The target is a YbaK/aminoacyl-tRNA synthetase-associated domain-containing protein from Candidatus Woesearchaeota archaeon.

Target sequence: MTVHDDIIAVLDREGVDYTLLEHDHVHTSNDAAKVRGTKLEEAAKALVLEAKNDGERFVFMCVVNGHRRVDLKKVKLLIGTKNASLAHPDTVFERTGCKVGTVPPFPALLGLKGYADEAILEQEHVVFSAASHYKSVRMRSEDWLRVSGCTLAAIGKN

Starting minibinder: MSEKEEKAQEILMDIILKLSEPEISPKEFAKHLRRLKELIKDDENMEYIKKKIDAILKQVKKQ

Modelled complex:
């Protein structure tokens, strides 16, 4: 069973409305929006970060819109740590089965704590790669937030 | 972590966010990573992020 199949199974089990978009290979996030016929702002992009908190290593996901960036200062405040950074790529693969940059925005499915930037709900819909080079999902942002297991937080910036 | 290293981490994250999908060729992705590594090459306090970049480049080569 692939991560793609697991995502679809979650969406089907939860009974949410979604559109499966099939597309040709694209080269950038802007190109992906053009090929999919969607806006860059609707993209949901996931990064896996790491921090130490009270001597314990914490690996977690941050999700932002395609036109926004992760703000490490805000992340450090949220987590209560002096240091947060991109998780080592070996850690990302070990924890998710995905290479850096290919992790879909489903932290609960992947066994990670996940935070979604508050601005993501400014978009009625989100679009993301469903762990497939050629398939994306478009769905209501509130449904995605509910089924993905993310907690809303102020973690993004322009 | 220094303020300078934190900024480099954010640049690395920006590269991954912009280039994170199958939409980008491995060669183009590697080019951006090497450029960041070049910008910080002489900073001895950034060995941790240099090692992360090297590890990502290794993953890209396997594709």
């Amino acid at each position: 069973m692939t991560v793609h199949d697991d995502i679809i199974a979650v969406l089907d089990r939860e009974g949410v409305d979604y559109t499966l978009l099939e597309h040709d290979h694209v080269h950038t996030s802007n190109d992906a929006a053009k090929v999919r016929g969607t806006k860059l702002e609707e993209a949901a992009k996931a990064l896996v970060l790491e921090a130490k908190n009270d001597g314990e290593r914490f690996v977690f996901m941050c999700v932002v819109n395609g036109h926004r960036r992760v703000d490490l200062k805000k992340v450090k405040l949220l987590i209560g740590t002096k240091n947060a950074s991109l998780a080592h790529p070996d850690t990302v693969f070990e924890r998710t089965g995905c290479k850096v940059g290919t992790v879909p925005p489903f932290p609960a499915l992947l066994g990670l704590k996940g935070y979604a930037d508050e601005a993501i709900l400014e978009q009625e819909h989100v679009v993301f790669s469903a762990a497939s080079h050629y398939k994306s999902v478009r769905m209501r942002s509130e449904d995605w937030l509910r089924v993905s297991g993310c907690t809303l937080a102020a973690i993004g910036k322009n | 972590m220094s303020e300078k290293e934190e900024k480099a981490q954010e640049i690395l994250m920006d590269i991954i966010l912009k280039l994170s999908e199958p939409e980008i060729s491995p060669k183009e992705f590697a080019k951006h990573l090497r450029r960041l590594k070049e910008l910080i090459k002489d900073d001895e306090n950034m060995e941790y992020i240099k090692k992360k970049i090297d590890a990502i480049l290794k993953q890209v080569k396997k594709q």

All structures and binding effects here are computer predictions, not measurements.

## Variant 1: E21Q

Binder E21, on helix 1, forms a salt bridge with target K45. The predicted call on E21Q: reduced binding. Glutamine only grazes K45 and its surroundings. It is close to glutamate in size, so the missing charge is the likely cause.

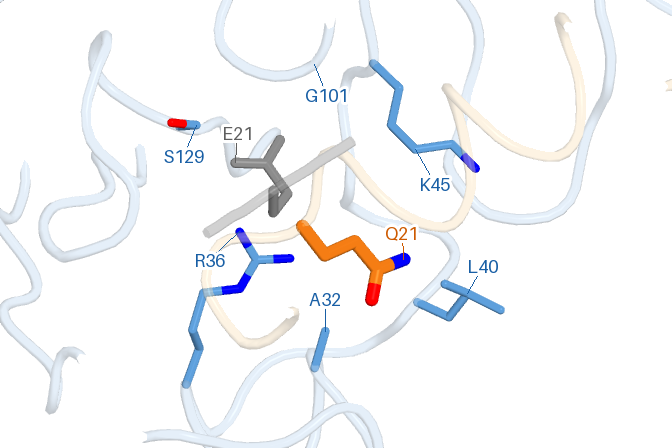
E21Q with target R36 and K45, showing the old side chain in gray, the new one in orange and target residues in blue. Here and below, any dashes link polar atoms that lie close in one sampled model; only those that persist from model to model count as bonds in the text.

## Variant 2: L17F, Q59E

On helix 1, L17 rests against target K45, L47 and V64, while Q59 on helix 3 hydrogen-bonds to the backbone of target P89. The predicted effect of L17F with Q59E is much weaker binding. F17 keeps the same partners, E59 moves to target K99, and binder E6 and E10 lose touch with target L72. The bulkier ring may displace helix 1, though either mutation could be responsible.

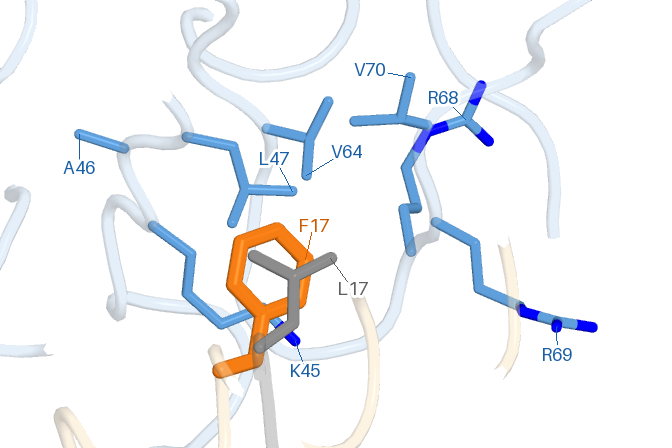
L17F with target K45, L47 and V64.

## Variant 3: E23I, A55S

Binder loop residue E23 touches target A32 and pairs backbones with T28, and A55 on helix 3 meets target P89. At a quick pass, E23I with A55S is predicted to hurt binding badly. I23 gains neighbors including target H23, V26 and H133, and S55 stays on P89. These contacts don't explain the drop.

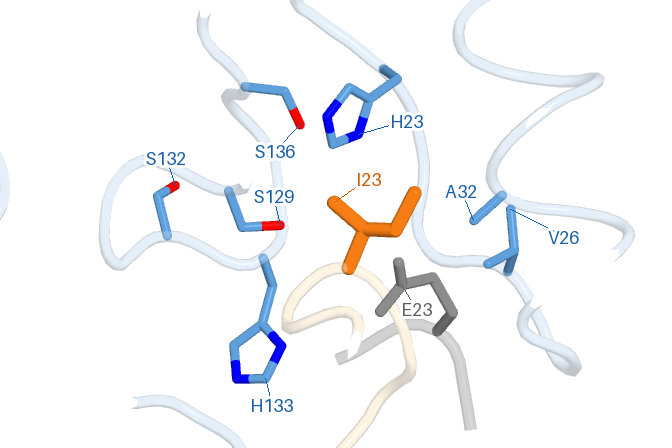
E23I with target H23, V26, A32 and H133.

## Variant 4: I16P, I56A

I16 on helix 1 lies against target L47 and V100, and I56 on helix 3 against target P89. Once I16P and I56A are in the sequence, affinity is expected to be far lower. No reliable bound structure emerges. Proline probably disrupts the helix, and alanine may remove useful packing.

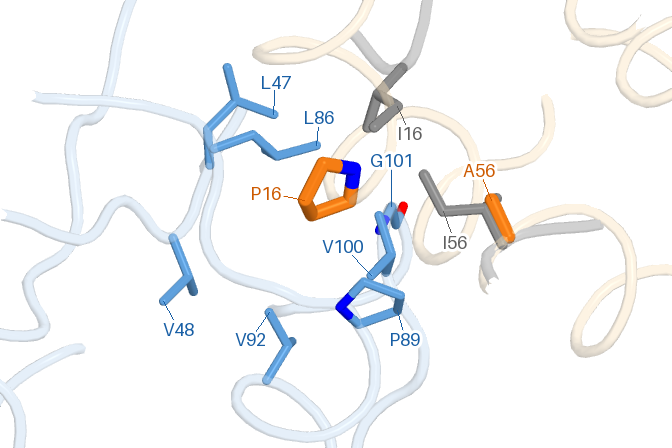
I16P and I56A laid onto the earlier pose, with target L47, P89 and V100.

## Variant 5: M1I, K52E

Binder M1 bonds through its backbone to target N83. K52, on helix 3, salt-bridges target E50 and hydrogen-bonds to S85 and the L86 backbone. With M1I and K52E, the modelled interaction loses strength against the current lead, still the starting design. Both new residues make only glancing contact. Repulsion between binder E52 and target E50 plausibly contributes.

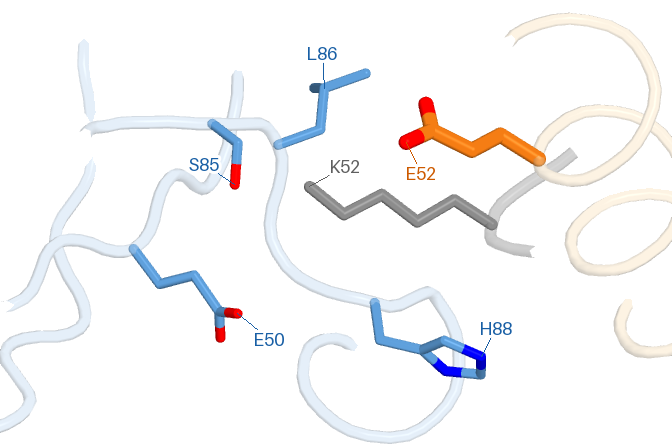
K52E with target E50, S85 and L86.

## Variant 6: M13S

M13, midway along helix 1, nestles among target L47, L49, V70, L72 and L86. Introducing M13S is predicted to lower binding sharply, and the binder can no longer be placed with confidence. A small, polar serine presumably leaves this hydrophobic pocket unfilled.

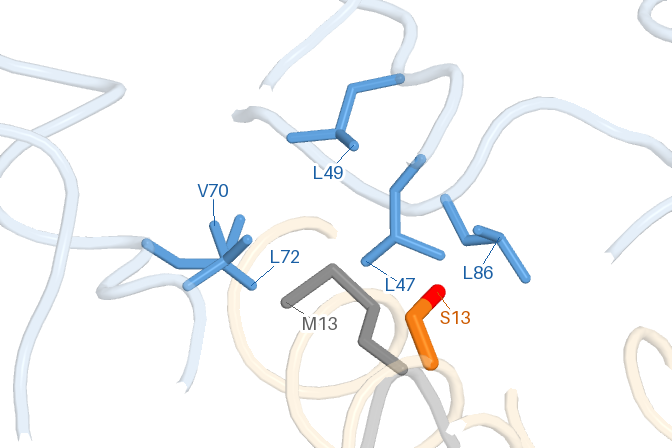
M13S laid onto the earlier pose, with target L47, L49, V70, L72 and L86.

## Variant 7: L19Y

L19, on helix 1, has no lasting contact with the target. For L19Y, the predicted call is enhanced binding, making this the current lead. Tyrosine merely brushes target S29, but binder E23 gains a salt bridge with target R36 and binder K52 reaches target P89. The benefit may be indirect.

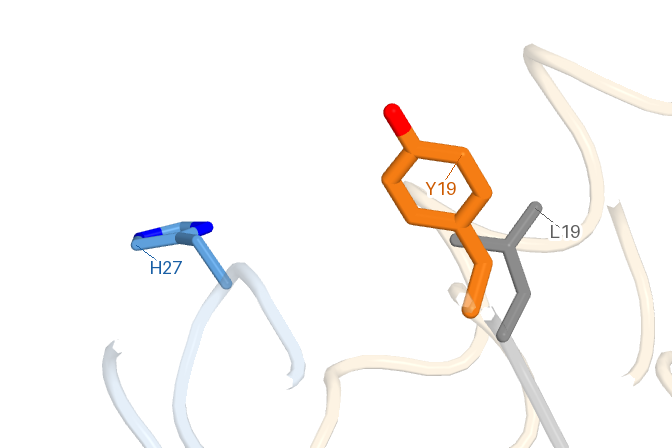
L19Y with target H27.

## Variant 8: M1Q, E10Q, P22G, A30I

E10, on helix 1, contacts target L72 and salt-bridges K157, but also sits near the negative D71. Binder M1 bonds to target N83, loop residue P22 meets target H25 and H133, and A30 on helix 2 has no regular partner. The predicted effect of M1Q, E10Q, P22G and A30I is stronger binding, and all four carry forward.

Q10 hydrogen-bonds to the backbone of target V70 and L72, and G22 pairs backbones with target D31. Neither Q1 nor I30 holds a contact. Less charge repulsion and a more flexible loop could both help, but no mutation is tested alone.

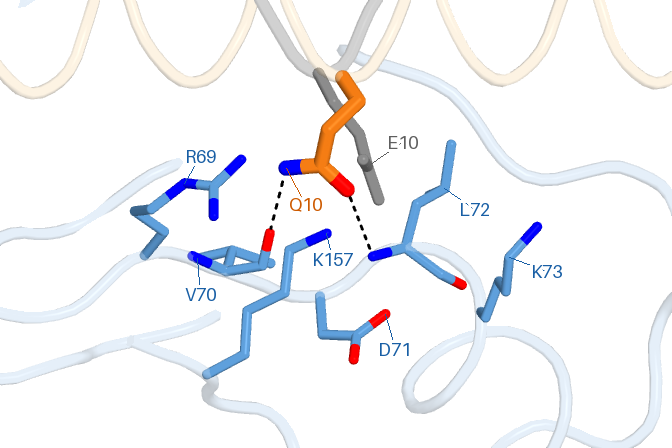
E10Q with target V70, D71, L72 and K157.

## Variant 9: I16L, L17Y, Y19Q, I56F

Binder I16 and L17 together cover target K45, L47, L86 and V100. Y19 meets target H27, and I56 meets target P89 and V100. In the prediction, I16L, L17Y, Y19Q and I56F seem to hurt binding severely. L16 and Y17 both lose target L47 and Q19 leaves H27, although F56 adds target L86. Poorer packing around L47 may be part of the cost.

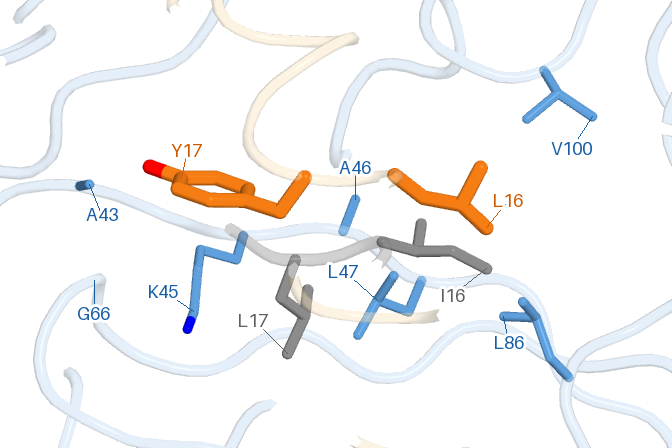
L17Y and I16L with target K45, L47, L86 and V100.

## Variant 10: Q59G

In the current lead, Q59 leans on target K99 and hydrogen-bonds to the V100 backbone. With Q59G in place, computed affinity is much lower. Glycine only skims target D90, and binder K52 loses its salt bridge. Removing the side chain probably costs an anchor, and glycine may also loosen helix 3.

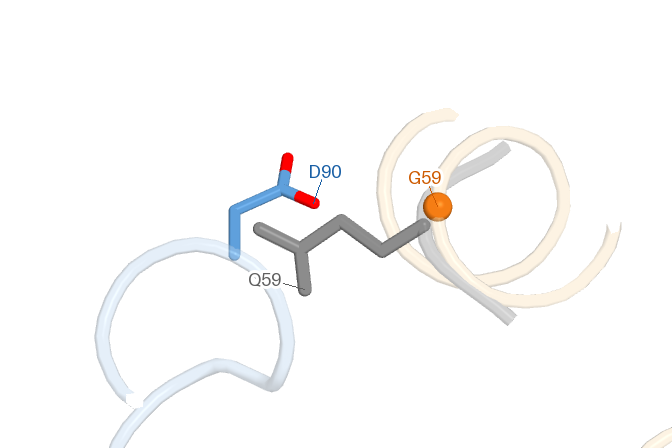
Q59G with target D90, the old binder laid onto the new pose.

## Variant 11: L17R, K52V

Binder L17 touches target K45 and L47, while K52 engages target E50, S85, L86, H88 and P89. The interaction made by the L17R, K52V variant is predicted to lose strength against the current lead. R17 gives up target L47 for hydrogen bonds to the G66 and R68 backbones, and V52 keeps only target H88. Lost packing at 17 or lost polar bonds at 52 could explain it.

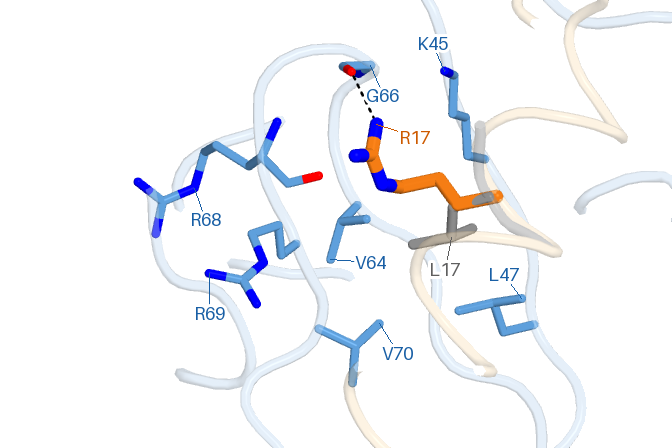
L17R with target K45, L47, G66 and R68.

## Variant 12: K52N

Now binder K52, the salt-bridge partner of target E50, changes alone. Introducing K52N is expected to leave binding about the same, and the current lead stays. Asparagine keeps just the hydrogen bond to the target's L86 backbone, which suggests the salt bridge is dispensable.

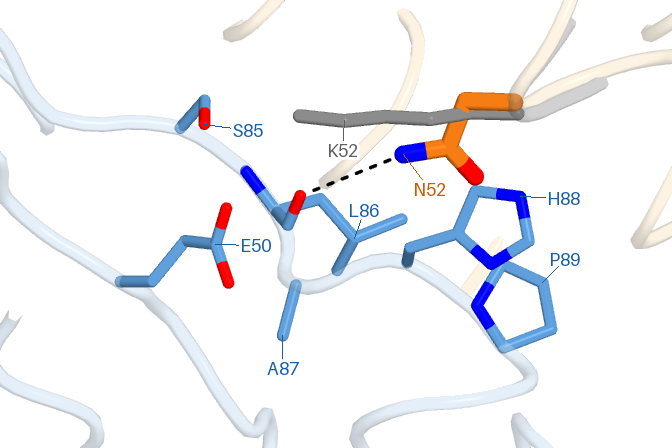
K52N with target E50, S85 and L86.

## Variant 13: D14W, G22T, S25T, P26Q

D14, on helix 1, salt-bridges target R69. Leading into helix 2, G22, S25 and P26 contact target D31, N30 and H27, respectively. The predicted call on D14W, G22T, S25T and P26Q: greatly reduced binding. The binder docks differently, with W14 on target L86, H88 and P89, T22 on target L72, and the other two disengaged. Together, the mutations apparently undermine the original fit.

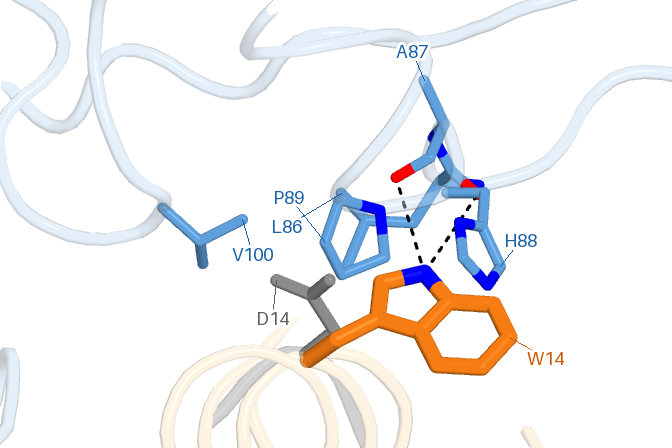
D14W with target L86, H88 and P89, the old binder laid onto the new pose.

## Variant 14: E6Y, Q9L, I16L, I56V

Early in helix 1, E6 salt-bridges target K73 and K76, and Q9 contacts target S85 and L86. Binder I16 and I56 cover the patch around target V100. The predicted effect of E6Y, Q9L, I16L and I56V is far weaker binding. There is no dependable bound structure, so contacts cannot reveal the cause.

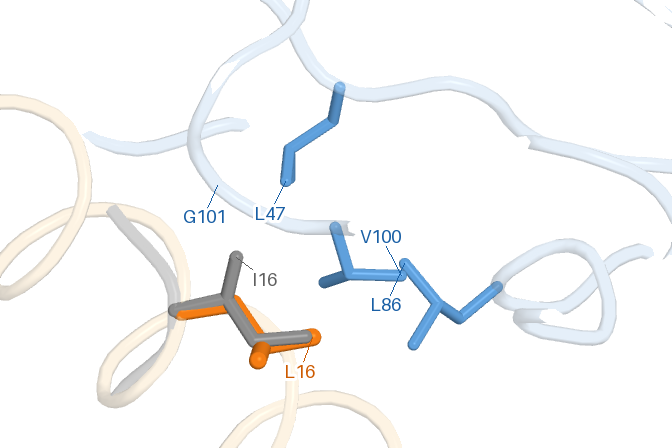
I16L laid onto the earlier pose, with target L47, L86 and V100.

## Variant 15: Q9I, I16V

Binder Q9 touches target S85 and hydrogen-bonds to the L86 backbone, while I16 sits against target L47, L86 and V100. A quick look at Q9I with I16V shows a predicted gain in binding, and this becomes the current lead. I9 trades the hydrogen bond for contact with target L72, V16 keeps target L47 and V100, and binder M13 regains target L49. The pair may improve the hydrophobic fit around M13.

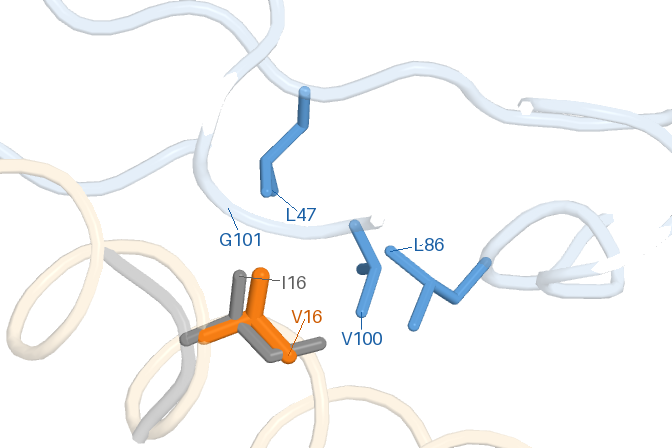
I16V with target L47, L86 and V100.

## Variant 16: S20L, I56L

S20, late in helix 1, touches target G101, and binder I56 rests on target P89 and V100. Once S20L and I56L are in, predicted affinity is essentially unchanged, so neither is kept. Both leucines retain the old partners, which probably explains the tolerance.

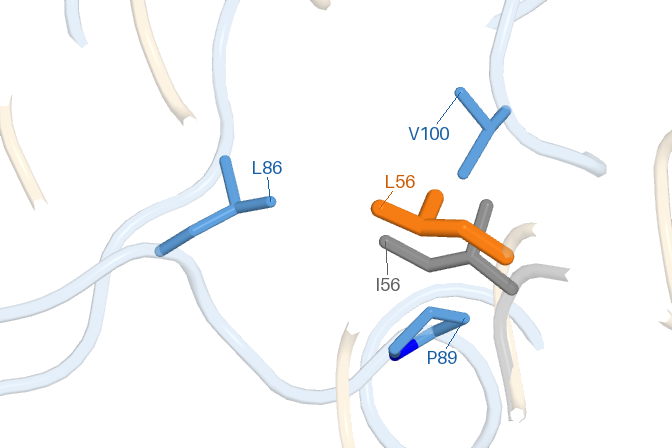
I56L with target L86, P89 and V100.

## Variant 17: A55G, I56L

Binder A55 and I56 share target P89, with I56 also reaching V100. The modelled interaction of the A55G, I56L variant roughly keeps the strength of the current lead, which stays in place. G55 retains little contact, but L56 holds both partners, apparently enough for this patch.

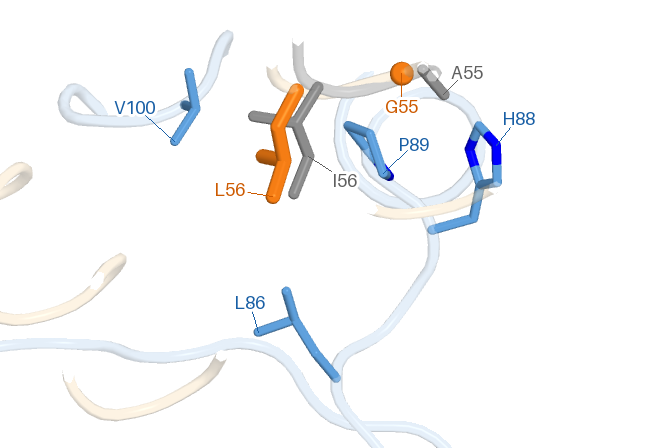
I56L and A55G with target H88, P89 and V100.

## The final design

Variant 15 is the best overall, with a confidently modelled interface and far better predicted binding than the start. It carries M1Q, Q9I, E10Q, I16V, L19Y, P22G and A30I.

Final sequence: QSEKEEKAIQILMDIVLKYSEGEISPKEFIKHLRRLKELIKDDENMEYIKKKIDAILKQVKKQ

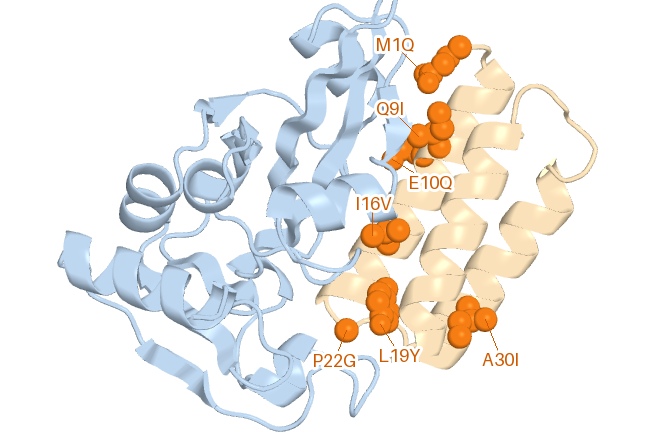
The final complex, with the target in pale blue, the binder in pale orange and side chains that differ from the start as orange spheres.

## What this target wants

The predictions favor a hydrophobic face on binder helix 1, with M13 filling the pocket around target L47, L49, V70 and L72, flanked by aliphatic I9, V16 and L17. Around it, the best design sets acidic E6, D14 and E21 against target K76, R69 and R36, and neutral Q10 near target D71. Tyrosine is favored over leucine at binder position 19, and glycine at 22 belongs to a favorable combination.

On helix 3, the predictions support isoleucine or leucine at 56, against target P89 and V100, and a hydrogen-bonding glutamine at 59. Position 52 accepts lysine or asparagine, both of which reach the target's L86 backbone, while 20 and 55 appear tolerant.

The clearest mutations to avoid are M13S, Q59G and, less severely, E21Q, each predicted to weaken binding on its own. Proline or leucine at 16, aromatics or arginine at 17, and glutamate or valine at 52 also look risky, though they appear only alongside other mutations.